# A minibinder against a bacterial ferritin/DPS domain protein

The chemical problem at this site was to cover a strip of exposed aromatic and aliphatic side chains while accommodating the charged groups around it. The target, a bacterial ferritin/DPS domain-containing protein, presented this surface mostly on helices, and the starting design was a 92-residue minibinder.

Target sequence: MNKNDAKASQTLLNDILANESVLLMQTLNYHWNLVGPEFHDYHLLFDKQYKEIFEHMDDIAERVRAVQGVALGSFKNILSLATLHEDTGKTPNPKQMIVNLLKQYEKLIEQIREAIAALDKKSTDFGTINFLEDLIMQHEKTAWMLRSLATK

Starting design: SSAAAADLAELTALLDAGASSEEDAELMYELYERIAAALGRASDAVEESRFRLVLRYIFKIMEIEKSSDAGSPEGQERREAYQRRLKTLMNQ

Backbone model:
């Protein structure tokens, strides 16, 4: 794999890692501050989701290192690269939490789809393409679950 | 100060080594709190340390949940203690 292909992978992976990190922070905040009749079910769901996001972040960071890059390592750098935004101010109600997370997952899925398309067009880094294809499928499954909860 | 620089060097060494015992996690949190107080929470060194410590505490929570005593009152209390500190780290 040439240096240009490795650099393209490193950049796209770190951009995705930044957004995964914002999603982690948002999901943890909802997990801790959830109140209402949905508490039992959504508390367990958000507990599972933040741990899945953590594992995805670890896998992304390992892939950056496998293509000889440097993974993001600070909140400051994450927030400078992230295109997803945390909630500001007031904690939303449980239904709005589901809708908010669904929207964030949809944006992240689109980012990953665009990254796959960009790499598929020019890159010989088939390992990163395969990694991102697996990652997008996992996020699509989570988005389906969130969409089902967002539906009355 | 030289005390804050020494604490940062020790915390960084523990994080670099992948230190993961419960005693290590406690020491790292104490070092972080001293460094944050001395250098300011907005400093780059404190923000990097906070991020790394957040990830280490998530790892510890998951490790406790996989342990043989996860369902015991002691295991649940350990997990909750890490959850409380994780919340503190994230809300800074």
């Amino acid at each position: 794999m040439n240096k240009n292909d490795a650099k393209a992978s490193q950049t796209l992976l770190n951009d995705i890692l930044a957004n995964e990190s914002v999603l982690l922070m948002q999901t943890l905040n909802y997990h801790w501050n959830l109140v209402g009749p949905e508490f039992h079910d959504y508390h367990l769901l958000f507990d599972k989701q933040y741990k899945e996001i953590f594992e995805h972040m670890d896998d992304i960071a390992e892939r950056v290192r496998a293509v000889q890059g440097v993974a993001l390592g600070s909140f400051k750098n994450i927030l400078s690269l992230a295109t997803l935004h945390e909630d500001t101010g007031k904690t939303p109600n449980p239904k709005q939490m589901i809708v908010n997370l669904l929207k964030q997952y949809e944006k992240l899925i689109e980012q990953i789809r665009e990254a796959i398309a960009a790499l598929d067009k020019k890159s010989t880094d088939f390992g990163t393409i395969n990694f991102l294809e697996d990652l997008i499928m996992q996020h699509e499954k989570t988005a389906w679950m969130l969409r089902s909860l967002a539906t009355k | 100060s030289s005390a804050a620089a020494a604490d940062l060097a020790e915390l960084t060494a523990l994080l670099d080594a992948g230190a993961s015992s419960e005693e290590d996690a406690e020491l790292m949190y104490e070092l972080y709190e001293r460094i944050a107080a001395a250098l300011g929470r907005a400093s780059d060194a404190v923000e990097e340390s906070r991020f790394r410590l957040v990830l280490r505490y998530i790892f510890k929570i998951m490790e406790i949940e996989k342990s043989s005593d996860a369902g015991s009152p002691e295991g649940q209390e350990r997990r909750e203690a890490y959850q409380r500190r994780l919340k503190t780290l994230m809300n800074q």

The binder's third helix lay along the target's Phe75, Phe54 and Tyr50, with salt bridges to the target's Lys76 and Lys51 at either end. Its fourth helix covered the target's Trp32. Each candidate carried one mutation in the binder and was compared with the current lead, initially the starting design. All structures were computed, and every change in binding reflects how a structure prediction model judged the interface, not a measurement.

## The third helix, from Arg50 to Ile58

Mutating isoleucine 58 to threonine gave a much poorer predicted binder. Ile58, on the third helix, had packed against the target's Leu24, Tyr50 and Phe54, and the candidate could not be placed confidently on the target. Threonine keeps the branched shape but is smaller and carries a hydroxyl, probably a poor match for these largely nonpolar neighbours.

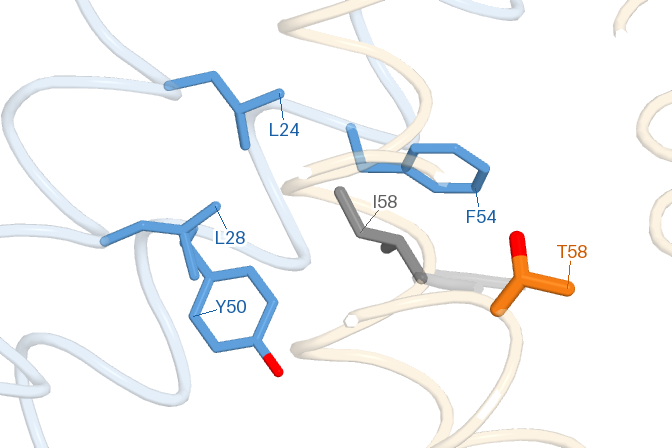
Isoleucine 58 to threonine, overlaid on the earlier pose near the target's Leu24, Tyr50 and Phe54, with the old side chain gray, the new one orange and target residues blue. Only one of the repeated predictions is pictured each time, with dashes for its possible hydrogen bonds; some don't hold up in repeat predictions, and the text doesn't count them.

With isoleucine 58 changed to methionine, the candidate was predicted to bind far more weakly. Again no reliable binding geometry emerged. Methionine is nonpolar but unbranched and flexible, so hydrophobicity alone did not appear sufficient at this position.

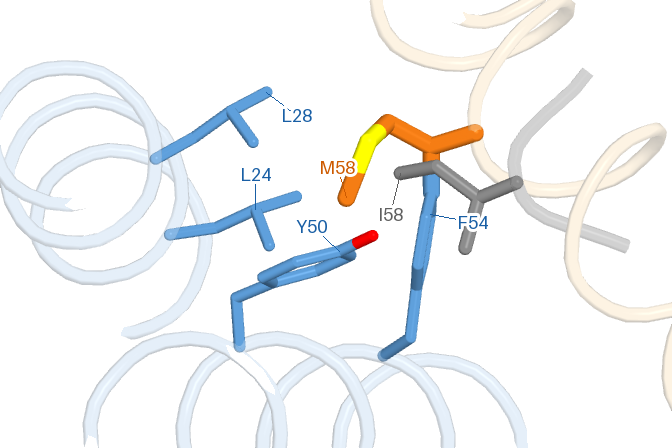
Isoleucine 58 to methionine, with the target's Leu24, Leu28, Tyr50 and Phe54.

The candidate with arginine 50 mutated to histidine was predicted to bind much worse. Arg50 had rested against the target's Phe75. A short histidine may not reach that ring as arginine did, although the modelled complex was too uncertain to show this.

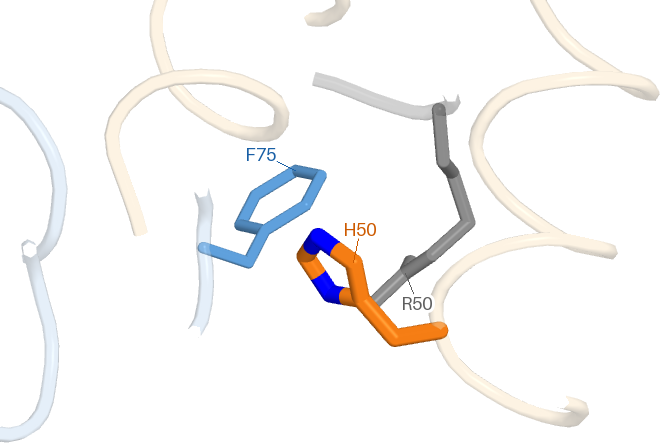
Arginine 50 to histidine, overlaid on the earlier pose beside the target's Phe75.

Changing phenylalanine 51 to leucine produced a far poorer predicted binder. The binder's Phe51 had contacted the target's Met57, Phe75 and Ile78, along with the loop residues Gly73 and Ser74. No dependable pose was found with leucine, which suggested that this broad patch needed the larger, flat ring.

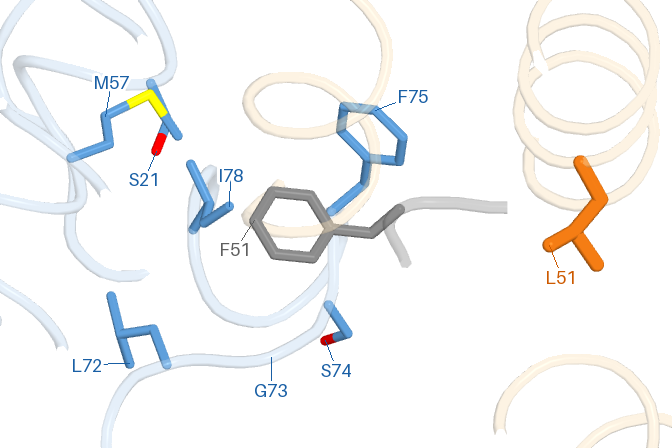
Phenylalanine 51 to leucine, overlaid on the earlier pose among the target's Met57, Gly73, Ser74, Phe75 and Ile78.

Mutating isoleucine 58 to lysine gave a candidate predicted to bind far worse. Its placement was uncertain too. Lysine would bring a charge to the target's Leu24, Tyr50 and Phe54, none of which could neutralize it. Together, the substitutions here pointed to a need for both isoleucine's shape and its nonpolar character.

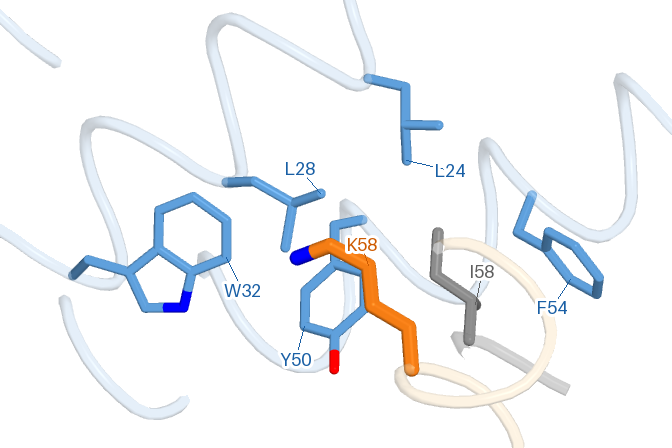
Isoleucine 58 to lysine, overlaid on the earlier pose near the target's Leu24, Tyr50 and Phe54.

## The target's Trp32 and the patch beside its Phe54

The mutation of lysine 87 to valine, on the fourth helix, yielded a poorer predicted binder. Both side chains packed on the target's Trp32. Elsewhere, the binder's Phe59 gained contact with the target's Phe54, while the binder's Phe51 and Val54 lost the target's Ser74 and Phe75, respectively. Lysine's long chain and terminal charge may suit an exposed indole better than a short nonpolar group does.

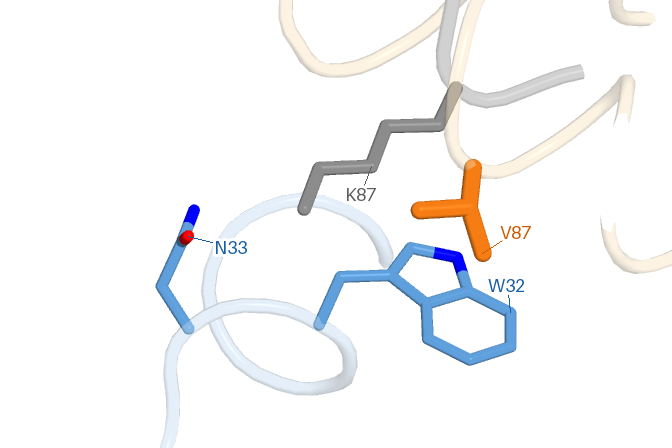
Lysine 87 to valine, beside the target's Trp32 and Asn33.

With methionine 62 mutated to tryptophan, the candidate was predicted to bind much more weakly. Met62, on the third helix, had fitted against the target's Lys51, Phe54 and Glu55. The model could not settle on a complex, perhaps because a bulky, rigid indole could not adapt to that space as methionine had.

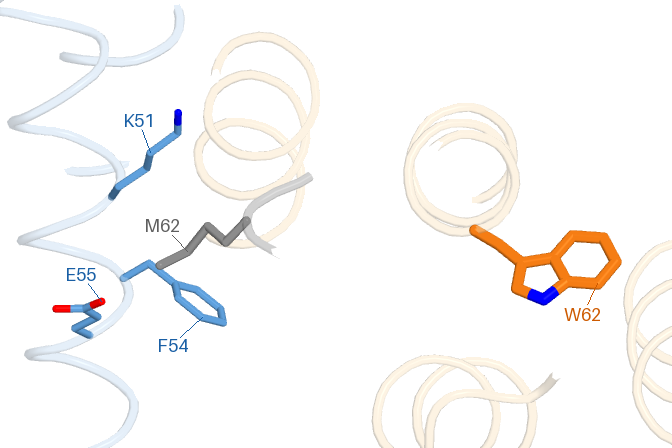
Methionine 62 to tryptophan, overlaid on the earlier pose with the target's Lys51, Phe54 and Glu55.

## The target's Phe75 and Trp32

Changing glutamate 47 to alanine gave a better predicted binder. Glu47, on the third helix, had only grazed the target's Ser74, Phe75 and Lys76, whereas Ala47 packed on Phe75. The binder's Glu48 also reached that ring, and its Phe51 exchanged the target's Met57 for Ser21 and Met25. The binder's Arg50 left Phe75, and its Asp44 lost the salt bridge to Lys76. A small methyl group probably let the helix sit more snugly against the ring. This candidate became the current lead.

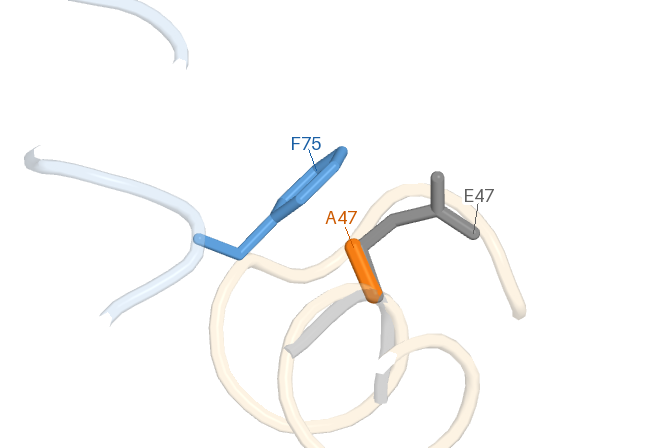
Glutamate 47 to alanine beside the target's Phe75, with the old binder laid onto the new pose.

On this background, mutating lysine 87 to leucine made a much poorer predicted binder. Leu87 still touched the target's Trp32, and the binder's Glu48 picked up the target's Lys76. However, Ala47 lost the target's Phe75, Glu48 its Ser74, and Ile58 its Tyr50. As with valine, a branched nonpolar residue seemed unable to stand in for lysine, though the local contact did not explain the distant losses.

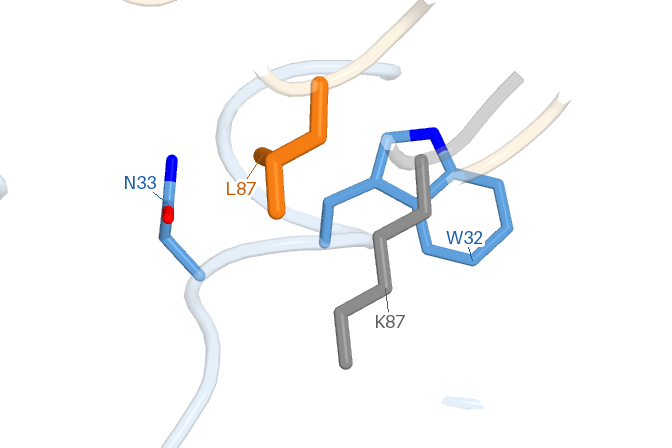
Lysine 87 to leucine, next to the target's Trp32 and Asn33.

The candidate carrying glutamate 48 to serine was predicted to bind far worse. Glu48 had packed on the target's Ser74 and Phe75 and hydrogen-bonded to the Phe75 backbone. Ser48 bonded to the backbone of the target's Gly73 instead, and the pose shifted, separating Ala47 from Phe75 and the binder's Phe51 from Ser21 and Met25. Glutamate's reach apparently helped hold the helix in register.

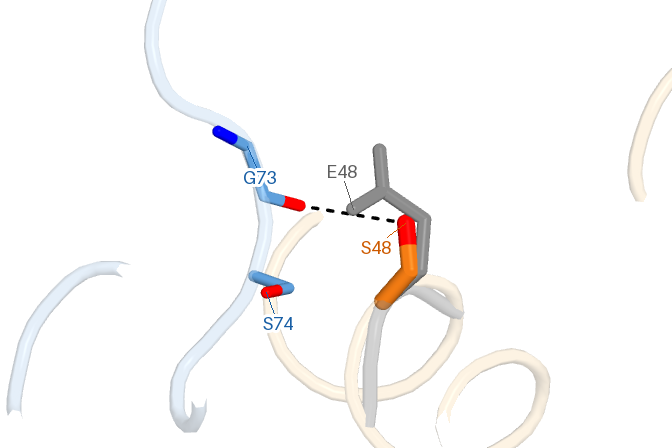
Glutamate 48 to serine near the target's Gly73 and Ser74, with the old binder laid onto the new pose.

## In and around the third helix

With arginine 56 mutated to phenylalanine, the candidate was predicted to bind more tightly. Neither residue at this third-helix position made steady contact with the target, so the contacts did not explain the gain. An effect on the binder's own packing was possible but unproven. This candidate, which retained Ala47, became the current lead.

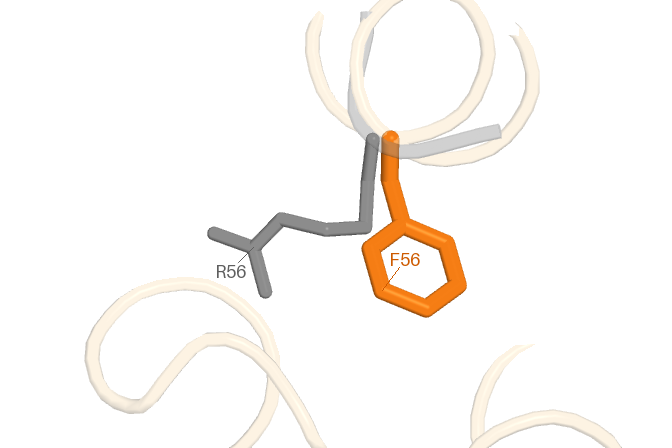
Arginine 56 to phenylalanine, with no target residue close enough to be drawn.

Mutating alanine 47 to glutamine gave a candidate predicted to bind worse. Like the original glutamate, Gln47 only brushed the target's Ser74, Phe75 and Lys76. The binder's Arg50 returned to Phe75 and its Phe51 to Met57 and Gly73, while Glu48 lost its packing and backbone hydrogen bond. Because neutral glutamine recreated much of the starting arrangement, size seemed to matter more here than charge.

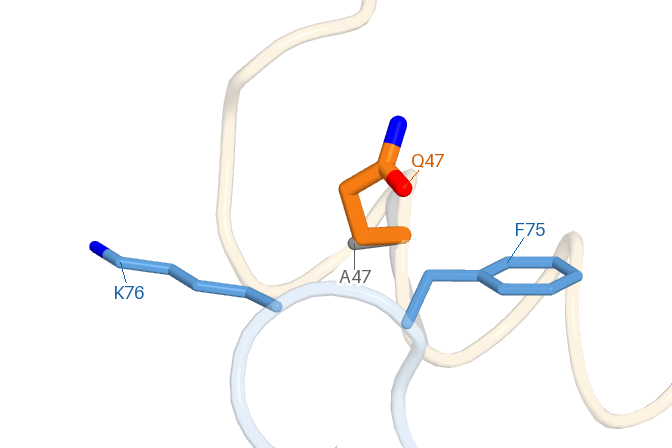
Alanine 47 to glutamine near the target's Phe75 and Lys76, with the old binder laid onto the new pose.

The change of leucine 55 to asparagine produced a far poorer predicted binder. Asn55 still lay on the target's Phe54, as leucine had, but a polar amide is probably a poor cover for that ring. The binder's Ala47 and Glu48 also lost the target's Phe75, while its Arg50 moved onto that residue and its Phe51 onto Gly73 and Ser74.

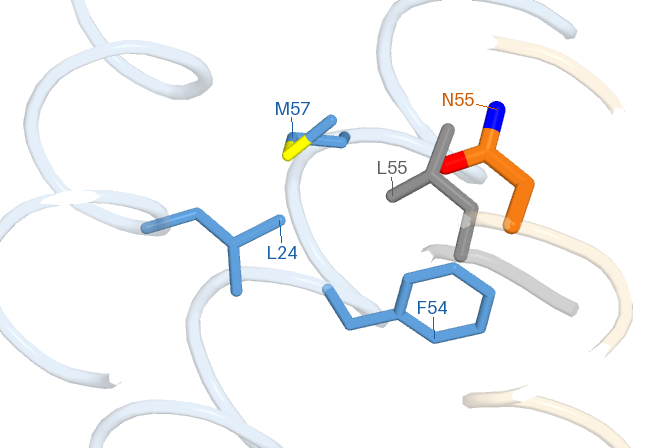
Leucine 55 to asparagine, with the target's Leu24, Phe54 and Met57.

## The fourth helix and the binder's Phe51

With glutamine 76 changed to arginine, the candidate was predicted to bind about as well as the current lead. Neither side chain at this fourth-helix position engaged the target steadily, consistent with the lack of effect. The mutation was not kept.

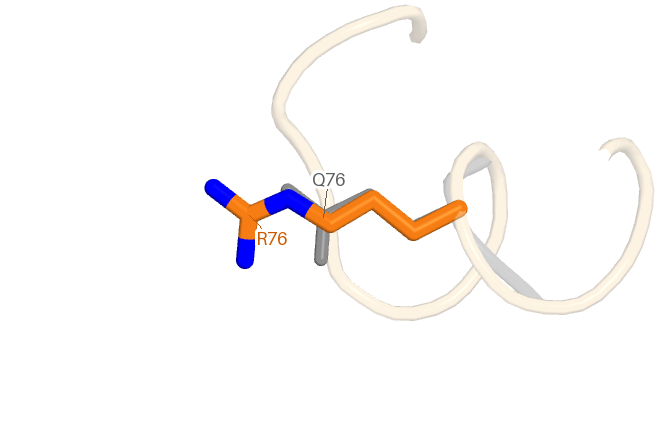
Glutamine 76 to arginine, with no target residue near enough to be drawn.

Mutating phenylalanine 51 to isoleucine yielded a poorer predicted binder. The ring had spanned the target's Ser21, Met25, Phe75 and Ile78, whereas Ile51 reached only Phe75. The binder's Arg52 and Leu55 gained contact with Phe75, but Ala47 lost it and Glu48 lost its backbone hydrogen bond. Like leucine, isoleucine appeared too small to replace the ring.

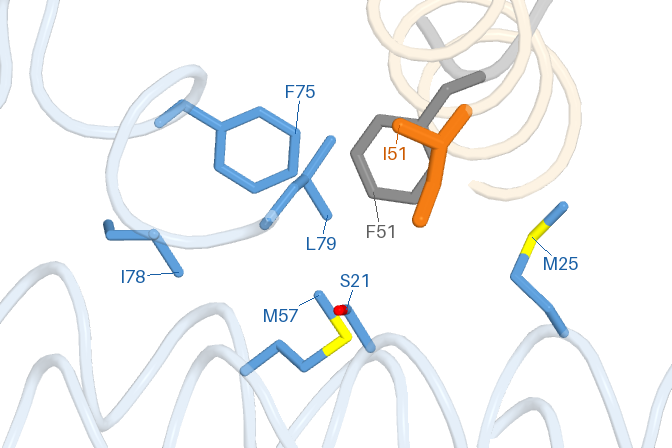
Phenylalanine 51 to isoleucine, among the target's Ser21, Met25, Phe75 and Ile78.

## What the target wants from a binder

The best design combined glutamate 47 to alanine with arginine 56 to phenylalanine. It was predicted to bind far better than the starting design, with a confidently modelled interface.

Final design: SSAAAADLAELTALLDAGASSEEDAELMYELYERIAAALGRASDAVAESRFRLVLFYIFKIMEIEKSSDAGSPEGQERREAYQRRLKTLMNQ

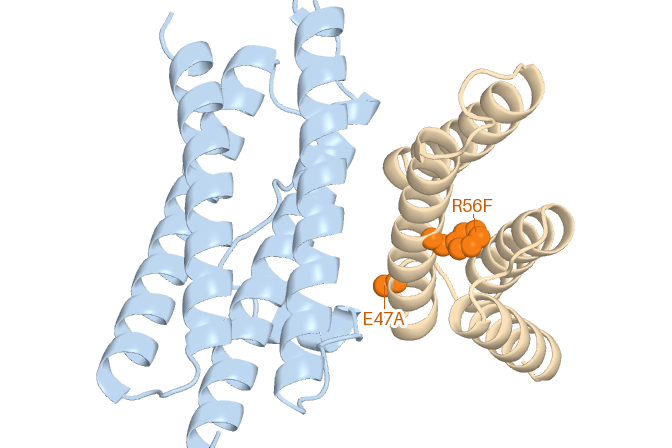
The final complex, with the target pale blue, the binder pale orange and the side chains that differ from the start as orange spheres.

The predictions favored a closely fitted nonpolar face on the binder's third helix: an aromatic ring at 51, leucine at 55, isoleucine at 58 and flexible methionine at 62, covering the target from Phe75 to Phe54. Beside the target's Phe75, they favored a small residue at binder position 47 and a glutamate at 48 that could reach the backbone. Arginine was preferred to histidine at 50 in the starting design, and phenylalanine to arginine at 56, for reasons that remained unclear.

On the fourth helix, lysine was favored at 87, where it joined Gln83 and Met90 against the target's Trp32. In the final model, the binder's Asp44, Glu65 and Lys66 formed salt bridges with the target's Lys76, Lys51 and Glu55, respectively, although these positions were never mutated.

The predictions argued against polar residues at binder positions 55 and 58, methionine at 58, smaller aliphatic residues at 51, a short side chain at 48, long polar ones at 47, a bulky ring at 62, and branched nonpolar residues at 87.